# Designing a minibinder against a rubrerythrin domain

The target was a rubrerythrin diiron-binding domain-containing protein from Chloroflexota.

Target sequence: MTKRDLSLLDAIRIGMEAEKKAAAFYADAAQQTGNPLGRRLLEQLAEFERHHYRELAALERSLREQGTFIEYTGRTLEMPAPSEVEDVEESNKMSLMGIITKAIETERKAEKRYTDLVEQTTDPAGQSMFERLADEEHTHYLILSKAYWSLNNQGVWNWSV

Starting binder: MTAREEFERLLRNLPPAVAAKLRQYYADNGLDPDEADDDAVFAAILGLAGDRRLTEEEFDAFLEVHSRERKRRRR

Computed backbone of the complex, before any changes:
């Protein structure tokens, strides 16, 4: 195994730990959210990051054991339609604004991590996987940024982009 | 490109009102455009939004331009 291969595996393992921490962070934030719409968003983000962890773990194993990349087809964030949940003010707004700010920073760091991994990878399947992961984290950043705006300015959860 | 050059490019691609507010925010807070990396710029935008100094349209315009500039840098 080359020095580059060990560096790539180390970077993937760092990403795995970051995804595990992100999932725990979102699960904890969901428990602090009184509004059911916001809680569902944060729970879905927690599940999404657990999915990322599982896919990275599969990649780490495949690279370590077989030297091969895996195919990643992606995941869509499962969100309630606006008509399914009433627009109710958030009772825990002040503490949640700081949490959402930290979530946005975490998503931007995750996106950069995957973008850097694309550059470390010459295999087309690996590049495709890391590009898709970067795009998914960017979508989370956009959703959370819109939620930040709506909570701060209107007191409600809304993330229409 | 340097952080300052990326910052000035971003400002040129933003609606003039948003660019002016971001530049004023930097001046008002003693922030250095030479240190205006992506994290610093986003923190400034959240500061403007938190102070209710951006309309929803202006905030959305920033997000769109920011996403486009990320895509440009990746390619």
């Amino acid at each position: 195994m080359t020095k580059r291969d060990l560096s790539l595996l180390d970077a993937i393992r760092i990403g795995m730990e970051a995804e595990k921490k992100a999932a725990a962070f979102y699960a904890d934030a969901a428990q602090q959210t009184g509004n059911p719409l916001g809680r569902r968003l944060l729970e879905q983000l927690a599940e999404f990051e657990r999915h990322h962890y599982r896919e990275l773990a599969a990649l780490e194993r495949s690279l370590r054991e077989q030297g091969t990349f895996i195919e990643y087809t992606g995941r869509t964030l499962e969100m309630p339609a606006p008509s399914e949940v009433e627009d109710v003010e958030e009772s825990n707004k002040m503490s949640l604004m700081g949490i959402i700010t930290k979530a946005i920073e975490t998503e931007r760091k995750a996106e950069k991590r995957y973008t850097d991994l694309v550059e470390q990878t010459t295999d087309p399947a690996g590049q495709s996987m890391f590009e898709r992961l970067a795009d998914e984290e960017h979508t989370h950043y956009l959703i959370l940024s819109k939620a930040y705006w709506s909570l701060n300015n209107q007191g409600v959860w809304n993330w229409s982009v | 490109m340097t952080a300052r050059e990326e910052f000035e490019r971003l400002l040129r691609n933003l609606p003039p009102a948003v660019a002016a507010k971001l530049r004023q925010y930097y001046a008002d807070n003693g922030l250095d455009p030479d240190e205006a990396d992506d994290d610093a710029v986003f923190a400034a935008i959240l500061g403007l939004a938190g102070d209710r100094r951006l309309t929803e349209e202006e905030f959305d315009a920033f997000l769109e331009v920011h996403s486009r500039e990320r895509k440009r840098r990746r390619r």

All structures and outcomes here were computed, with effects on binding inferred from modelled complexes rather than measured.

## Helix 3, the loop and the ends of helix 4

Round 1 tried L46V/R74I on the starting binder, and the calculation disfavored it. In helix 3, L46 had packed against target I104 and Y148, but the shorter valine reached only Y148. In helix 4, I74 kept arginine's contact with target T115 but could not form its salt bridge to D135. Binder G50 also lost a backbone hydrogen bond to target N152.

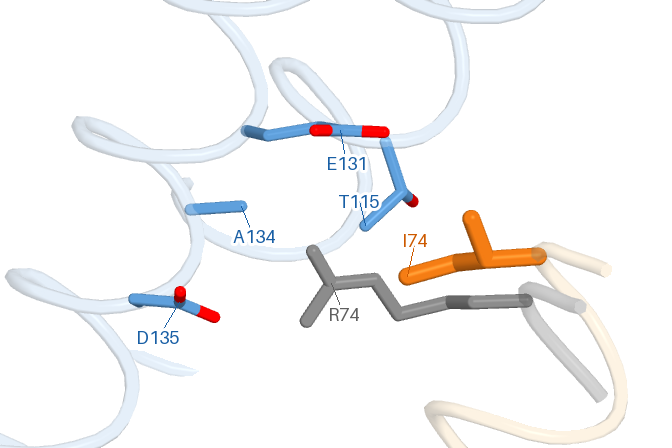
R74I near target T115, E131, A134 and D135, with the old side chain gray, the new one orange and target residues blue. Throughout, dashed lines are the polar contacts of just the one model drawn; only those that persist from model to model count as bonds in the text.

In round 2, R52T was predicted to be tolerated, with no real change. This loop arginine had hydrogen-bonded to the backbone of target N152 while sitting near the like charge of K93. Threonine only grazed N152 and N153, so losing the bond and relieving the repulsion may have cancelled out. The start remained the baseline.

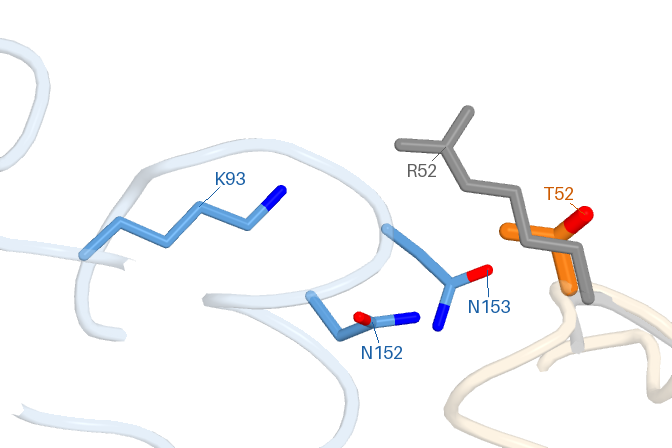
R52T beside target K93, N152 and N153.

A49N/E56L, in round 3, was predicted to be severely damaging. A49 in helix 3 had made a backbone hydrogen bond to target N152, while E56 in helix 4 had paired with target K146 and rested against W149. The variant had no reliable docked arrangement, leaving the cause unresolved.

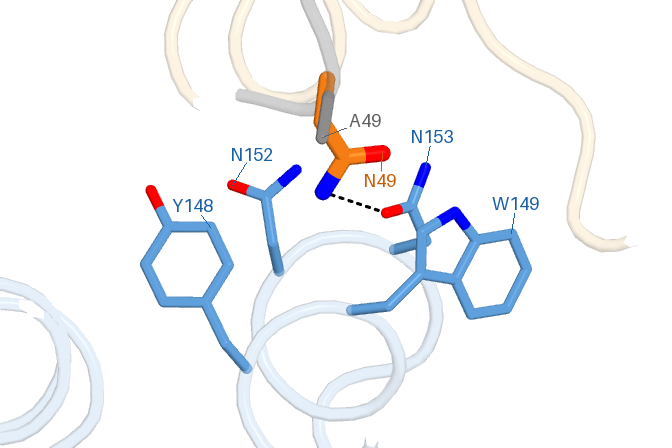
A49N with target Y148, W149, N152 and N153.

Round 4 brought G50L/T55S, which the calculation favored, and it became the baseline. Position 50 kept its backbone bond to target N152, and loop position 55 still just brushed W149. The gains were nearby: binder A49 packed against target Y148 and made a backbone bond to N153, and binder L54 made one to W149. Replacing flexible glycine may have steadied the end of helix 3, although neither mutation was tested alone.

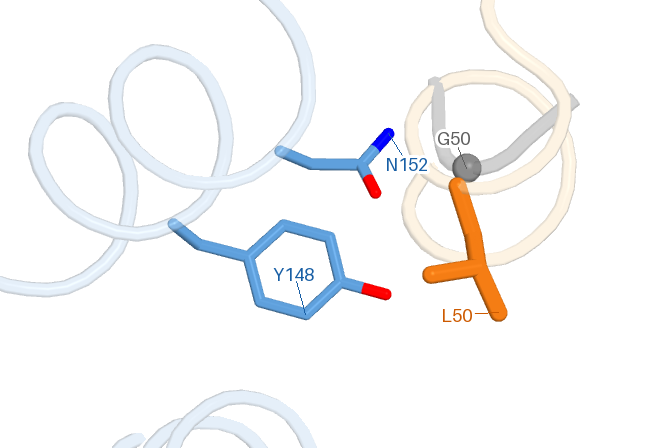
G50L near target Y148 and N152.

Round 5's A49S/S55Q was predicted to be damaging. The more polar S49 kept the bond to target N152 but lost the Y148 packing and the N153 bond, and binder L46 lost a backbone bond to Y148. Q55 remained marginal to target W149. The contact changes pointed toward position 49, where alanine's methyl group probably suited the aromatic ring better.

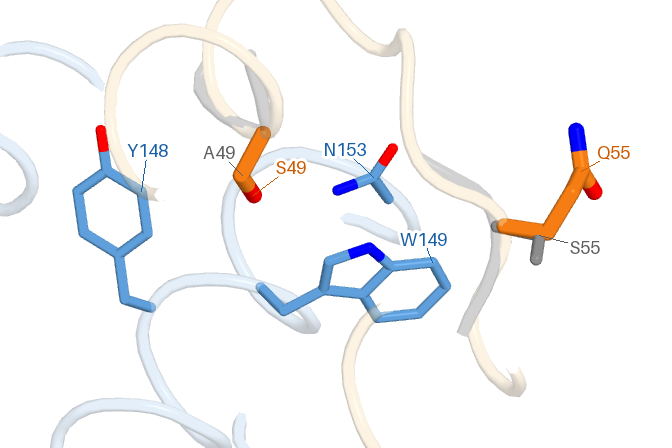
A49S/S55Q with target Y148, W149 and N153.

## The central faces of helices 3 and 4

The calculation disfavored D38P/L63I in round 6. D38 in helix 3 had held target R108 through a backbone hydrogen bond and a salt bridge, whereas proline made no lasting contact. L63 in helix 4 had spanned target Y141, L142, S145 and K146, but isoleucine, which branches closer to the backbone, touched only L142. Packing against R108 also shifted from binder F42 to D39.

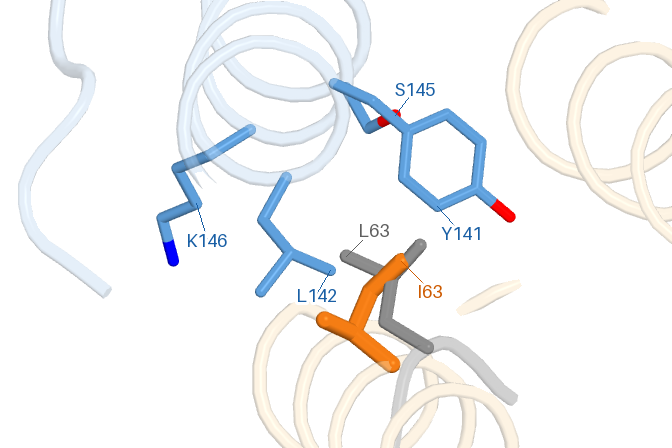
L63I against target Y141, L142, S145 and K146.

Round 7 tested F42A alone. It was predicted to be advantageous and was carried forward. The helix 3 phenylalanine had contacted target I104, R108 and Y141, while alanine touched only R108, and binder D38 lost its salt bridge to that arginine. These losses did not explain the gain, though the ring might have been too bulky for the helix to settle comfortably.

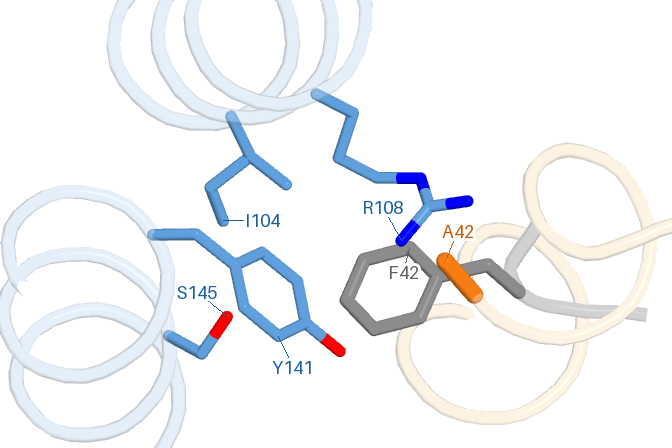
F42A facing target I104, R108, Y141 and S145.

With S55D/R74F in round 8, the prediction was essentially unchanged, and so was the baseline. D55 stayed at the fringe of target W149. Position 74 exchanged its salt bridge to target D135 for packing against T115, and binder D38 regained its bridge to R108. The D135 pairing thus appeared dispensable, at least in this combination.

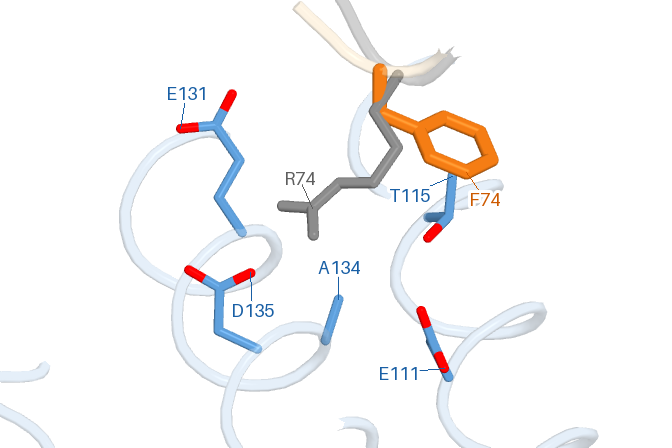
R74F near target E111, T115, E131, A134 and D135.

## Helix 4 along target Y141 to W149

E56A/F59G was strongly disfavored by the calculation in round 9. Binder E56 had contacted target K146 and W149, and F59 had lain against S145 and W149. No dependable complex emerged. Trimming both side chains removed much of the cover for the tryptophan, and glycine could also have weakened the helix.

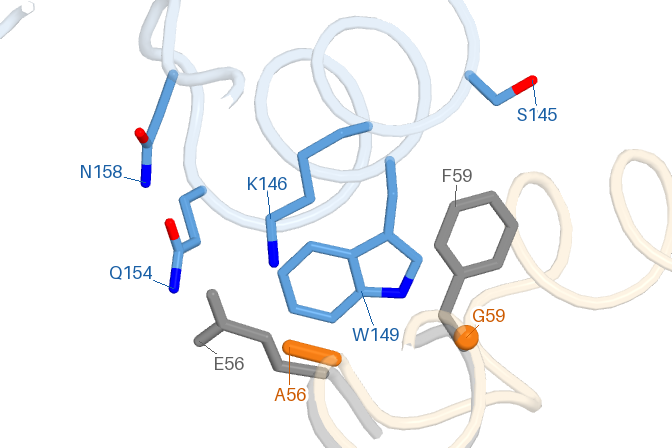
E56A/F59G laid onto the earlier design's pose, with target S145, K146, W149, Q154 and N158.

Round 10 combined E56V/L63M, a pair predicted to be highly damaging. Valine removed the charge that had paired with target K146, and flexible methionine replaced a leucine seated against Y141, L142 and S145. The binder could not be placed with confidence, so neither mutation could be singled out.

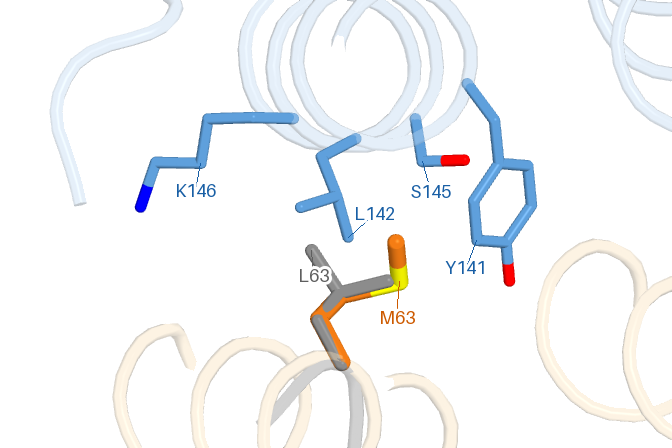
L63M laid onto the earlier design's pose, with target Y141, L142, S145 and K146.

In round 11, E56R/H66E was favored by the calculation and became the baseline. R56 still packed against target W149, but the salt bridges from binder positions 56 and 60 to K146 disappeared. Where H66 had only skimmed target R108 and Y141, E66 formed a salt bridge with the arginine and both hydrogen-bonded to and packed against the tyrosine. Those contacts plausibly drove the gain, though the mutations were not separated.

Losing the K146 bridge therefore seemed insufficient to explain the earlier results at position 56. Glutamate and arginine are both long and polar, and may have suited the edge of W149 better than leucine, alanine or valine, each of which had come with a second mutation.

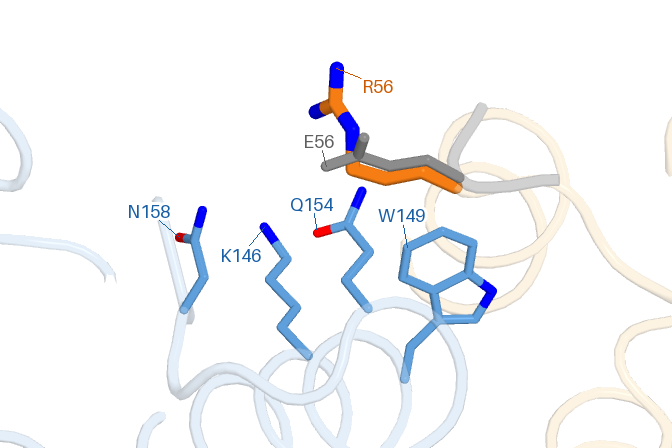
E56R near target K146, W149, Q154 and N158.

## Around target Y148, H138 and E111

Round 12 introduced D38Y/L46W, which was predicted to be damaging. Y38 gave up the backbone bond to target R108. W46 added packing against target Y141 and S145 and a hydrogen bond to Y141, but lost leucine's backbone bond to Y148. Although binder R70 gained a bridge to target D135, A42 left R108, and A49 lost its Y148 and N153 contacts. The large ring may have displaced helix 3.

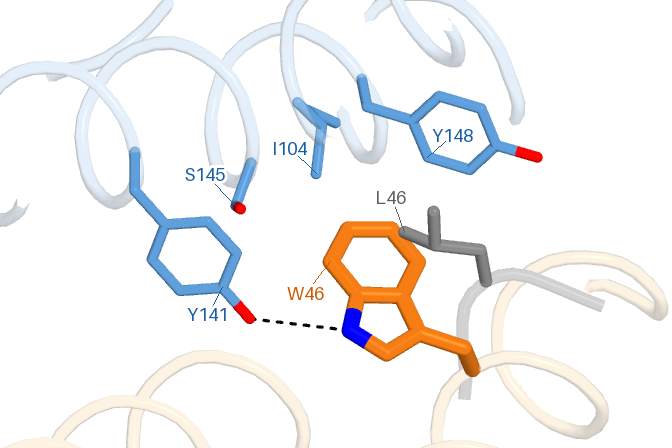
L46W among target I104, Y141, S145 and Y148.

L50R, in round 13, was predicted to be neutral, so leucine stayed. Both residues bonded to target N152 through the backbone. That two such different side chains fared alike suggested that backbone shape mattered more here than hydrophobicity or charge.

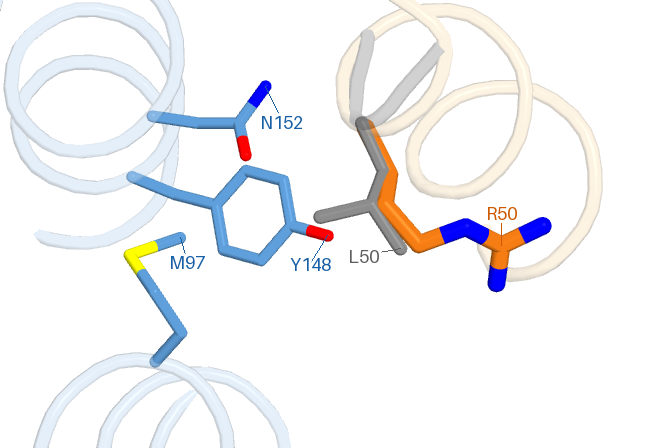
L50R near target M97, Y148 and N152.

Round 14's F62I/S67A, both in helix 4, was disfavored by the calculation. F62 had made only glancing contact with target Y141, and isoleucine made no consistent contact. Without serine's hydroxyl, A67 lost the hydrogen bond to target H138 and most of the packing. Binder A49, L63 and E66 each shed a contact too, suggesting a wider loosening.

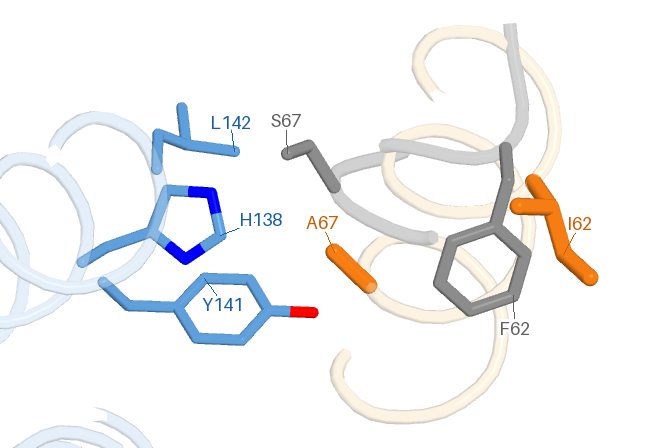
F62I/S67A with target H138, Y141 and L142.

For L46F/L54W in round 15, the predicted damage was large. F46 packed against target I104, S145 and Y148 but lost the backbone bond to Y148, while W54 preserved the loop's backbone bond to W149. Binder R56 gained a bond to the backbone of target S160, but the A49 bond to target N153 and the E66 bridge to R108 were lost. As with tryptophan, an aromatic ring at 46 may have disturbed the fit.

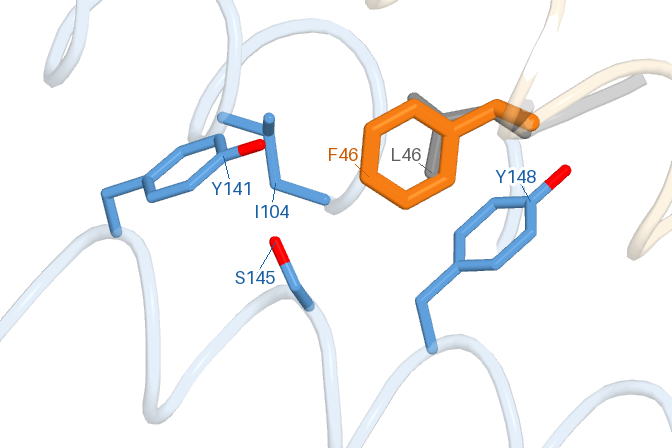
L46F among target I104, Y141, S145 and Y148.

Round 16 tried L54R/R70W, and the calculation heavily disfavored it. Loop residue L54 had made a backbone bond to target W149, and R70 in helix 4 had paired with target E111 despite the nearby positive R108. Tryptophan could not supply that salt bridge, but without a credible pose the two mutations' effects could not be disentangled.

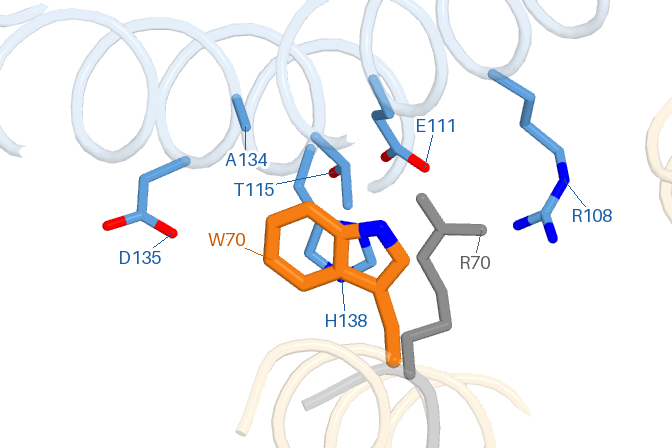
R70W near target R108, E111, T115, A134, D135 and H138.

## The whole interface

The best design came from round 11 and carried F42A/G50L/T55S/E56R/H66E. The calculation favored it by a wide margin over the start, and its interface was modelled with confidence.

Final binder: MTAREEFERLLRNLPPAVAAKLRQYYADNGLDPDEADDDAVAAAILGLALDRRLSREEFDAFLEVESRERKRRRR

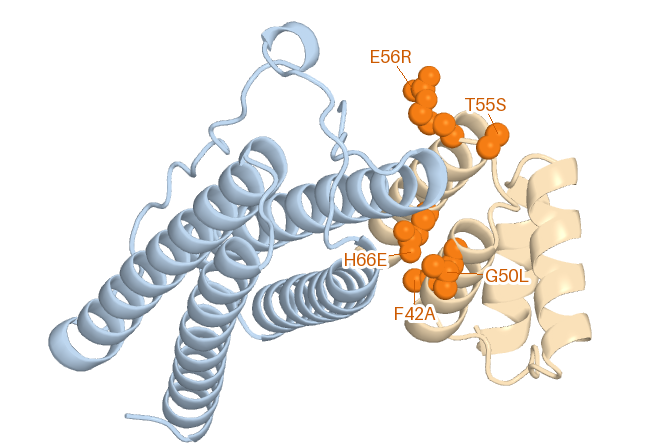
The final complex, with the target pale blue, the binder pale orange and side chains that differ from the start as orange spheres.

The predictions favored moderately sized hydrophobic side chains at the center: binder L46 against target I104 and Y148, and L63 against Y141, L142, S145 and K146. They favored small alanines at 42, facing target R108, and 49, facing Y148. Target W149 was covered by aromatic F59 and a long polar residue at 56, while binder positions 49, 50 and 54 supplied backbone bonds to target N152, N153 and W149.

The favored polar arrangement placed acidic binder residues at 38, 39 and 66 around target R108, S67 at H138 and R70 at E111. Positions 50, 52, 55 and 74 appeared more forgiving.

The predictions argued against aromatic bulk at 42 or 46, valine or isoleucine in place of the central leucines, polar residues at 49, nonpolar residues at 56, glycine at 59 and larger residues at 54. Only the preference at 42 was isolated by a single mutation, so the others remained inferences from pairs.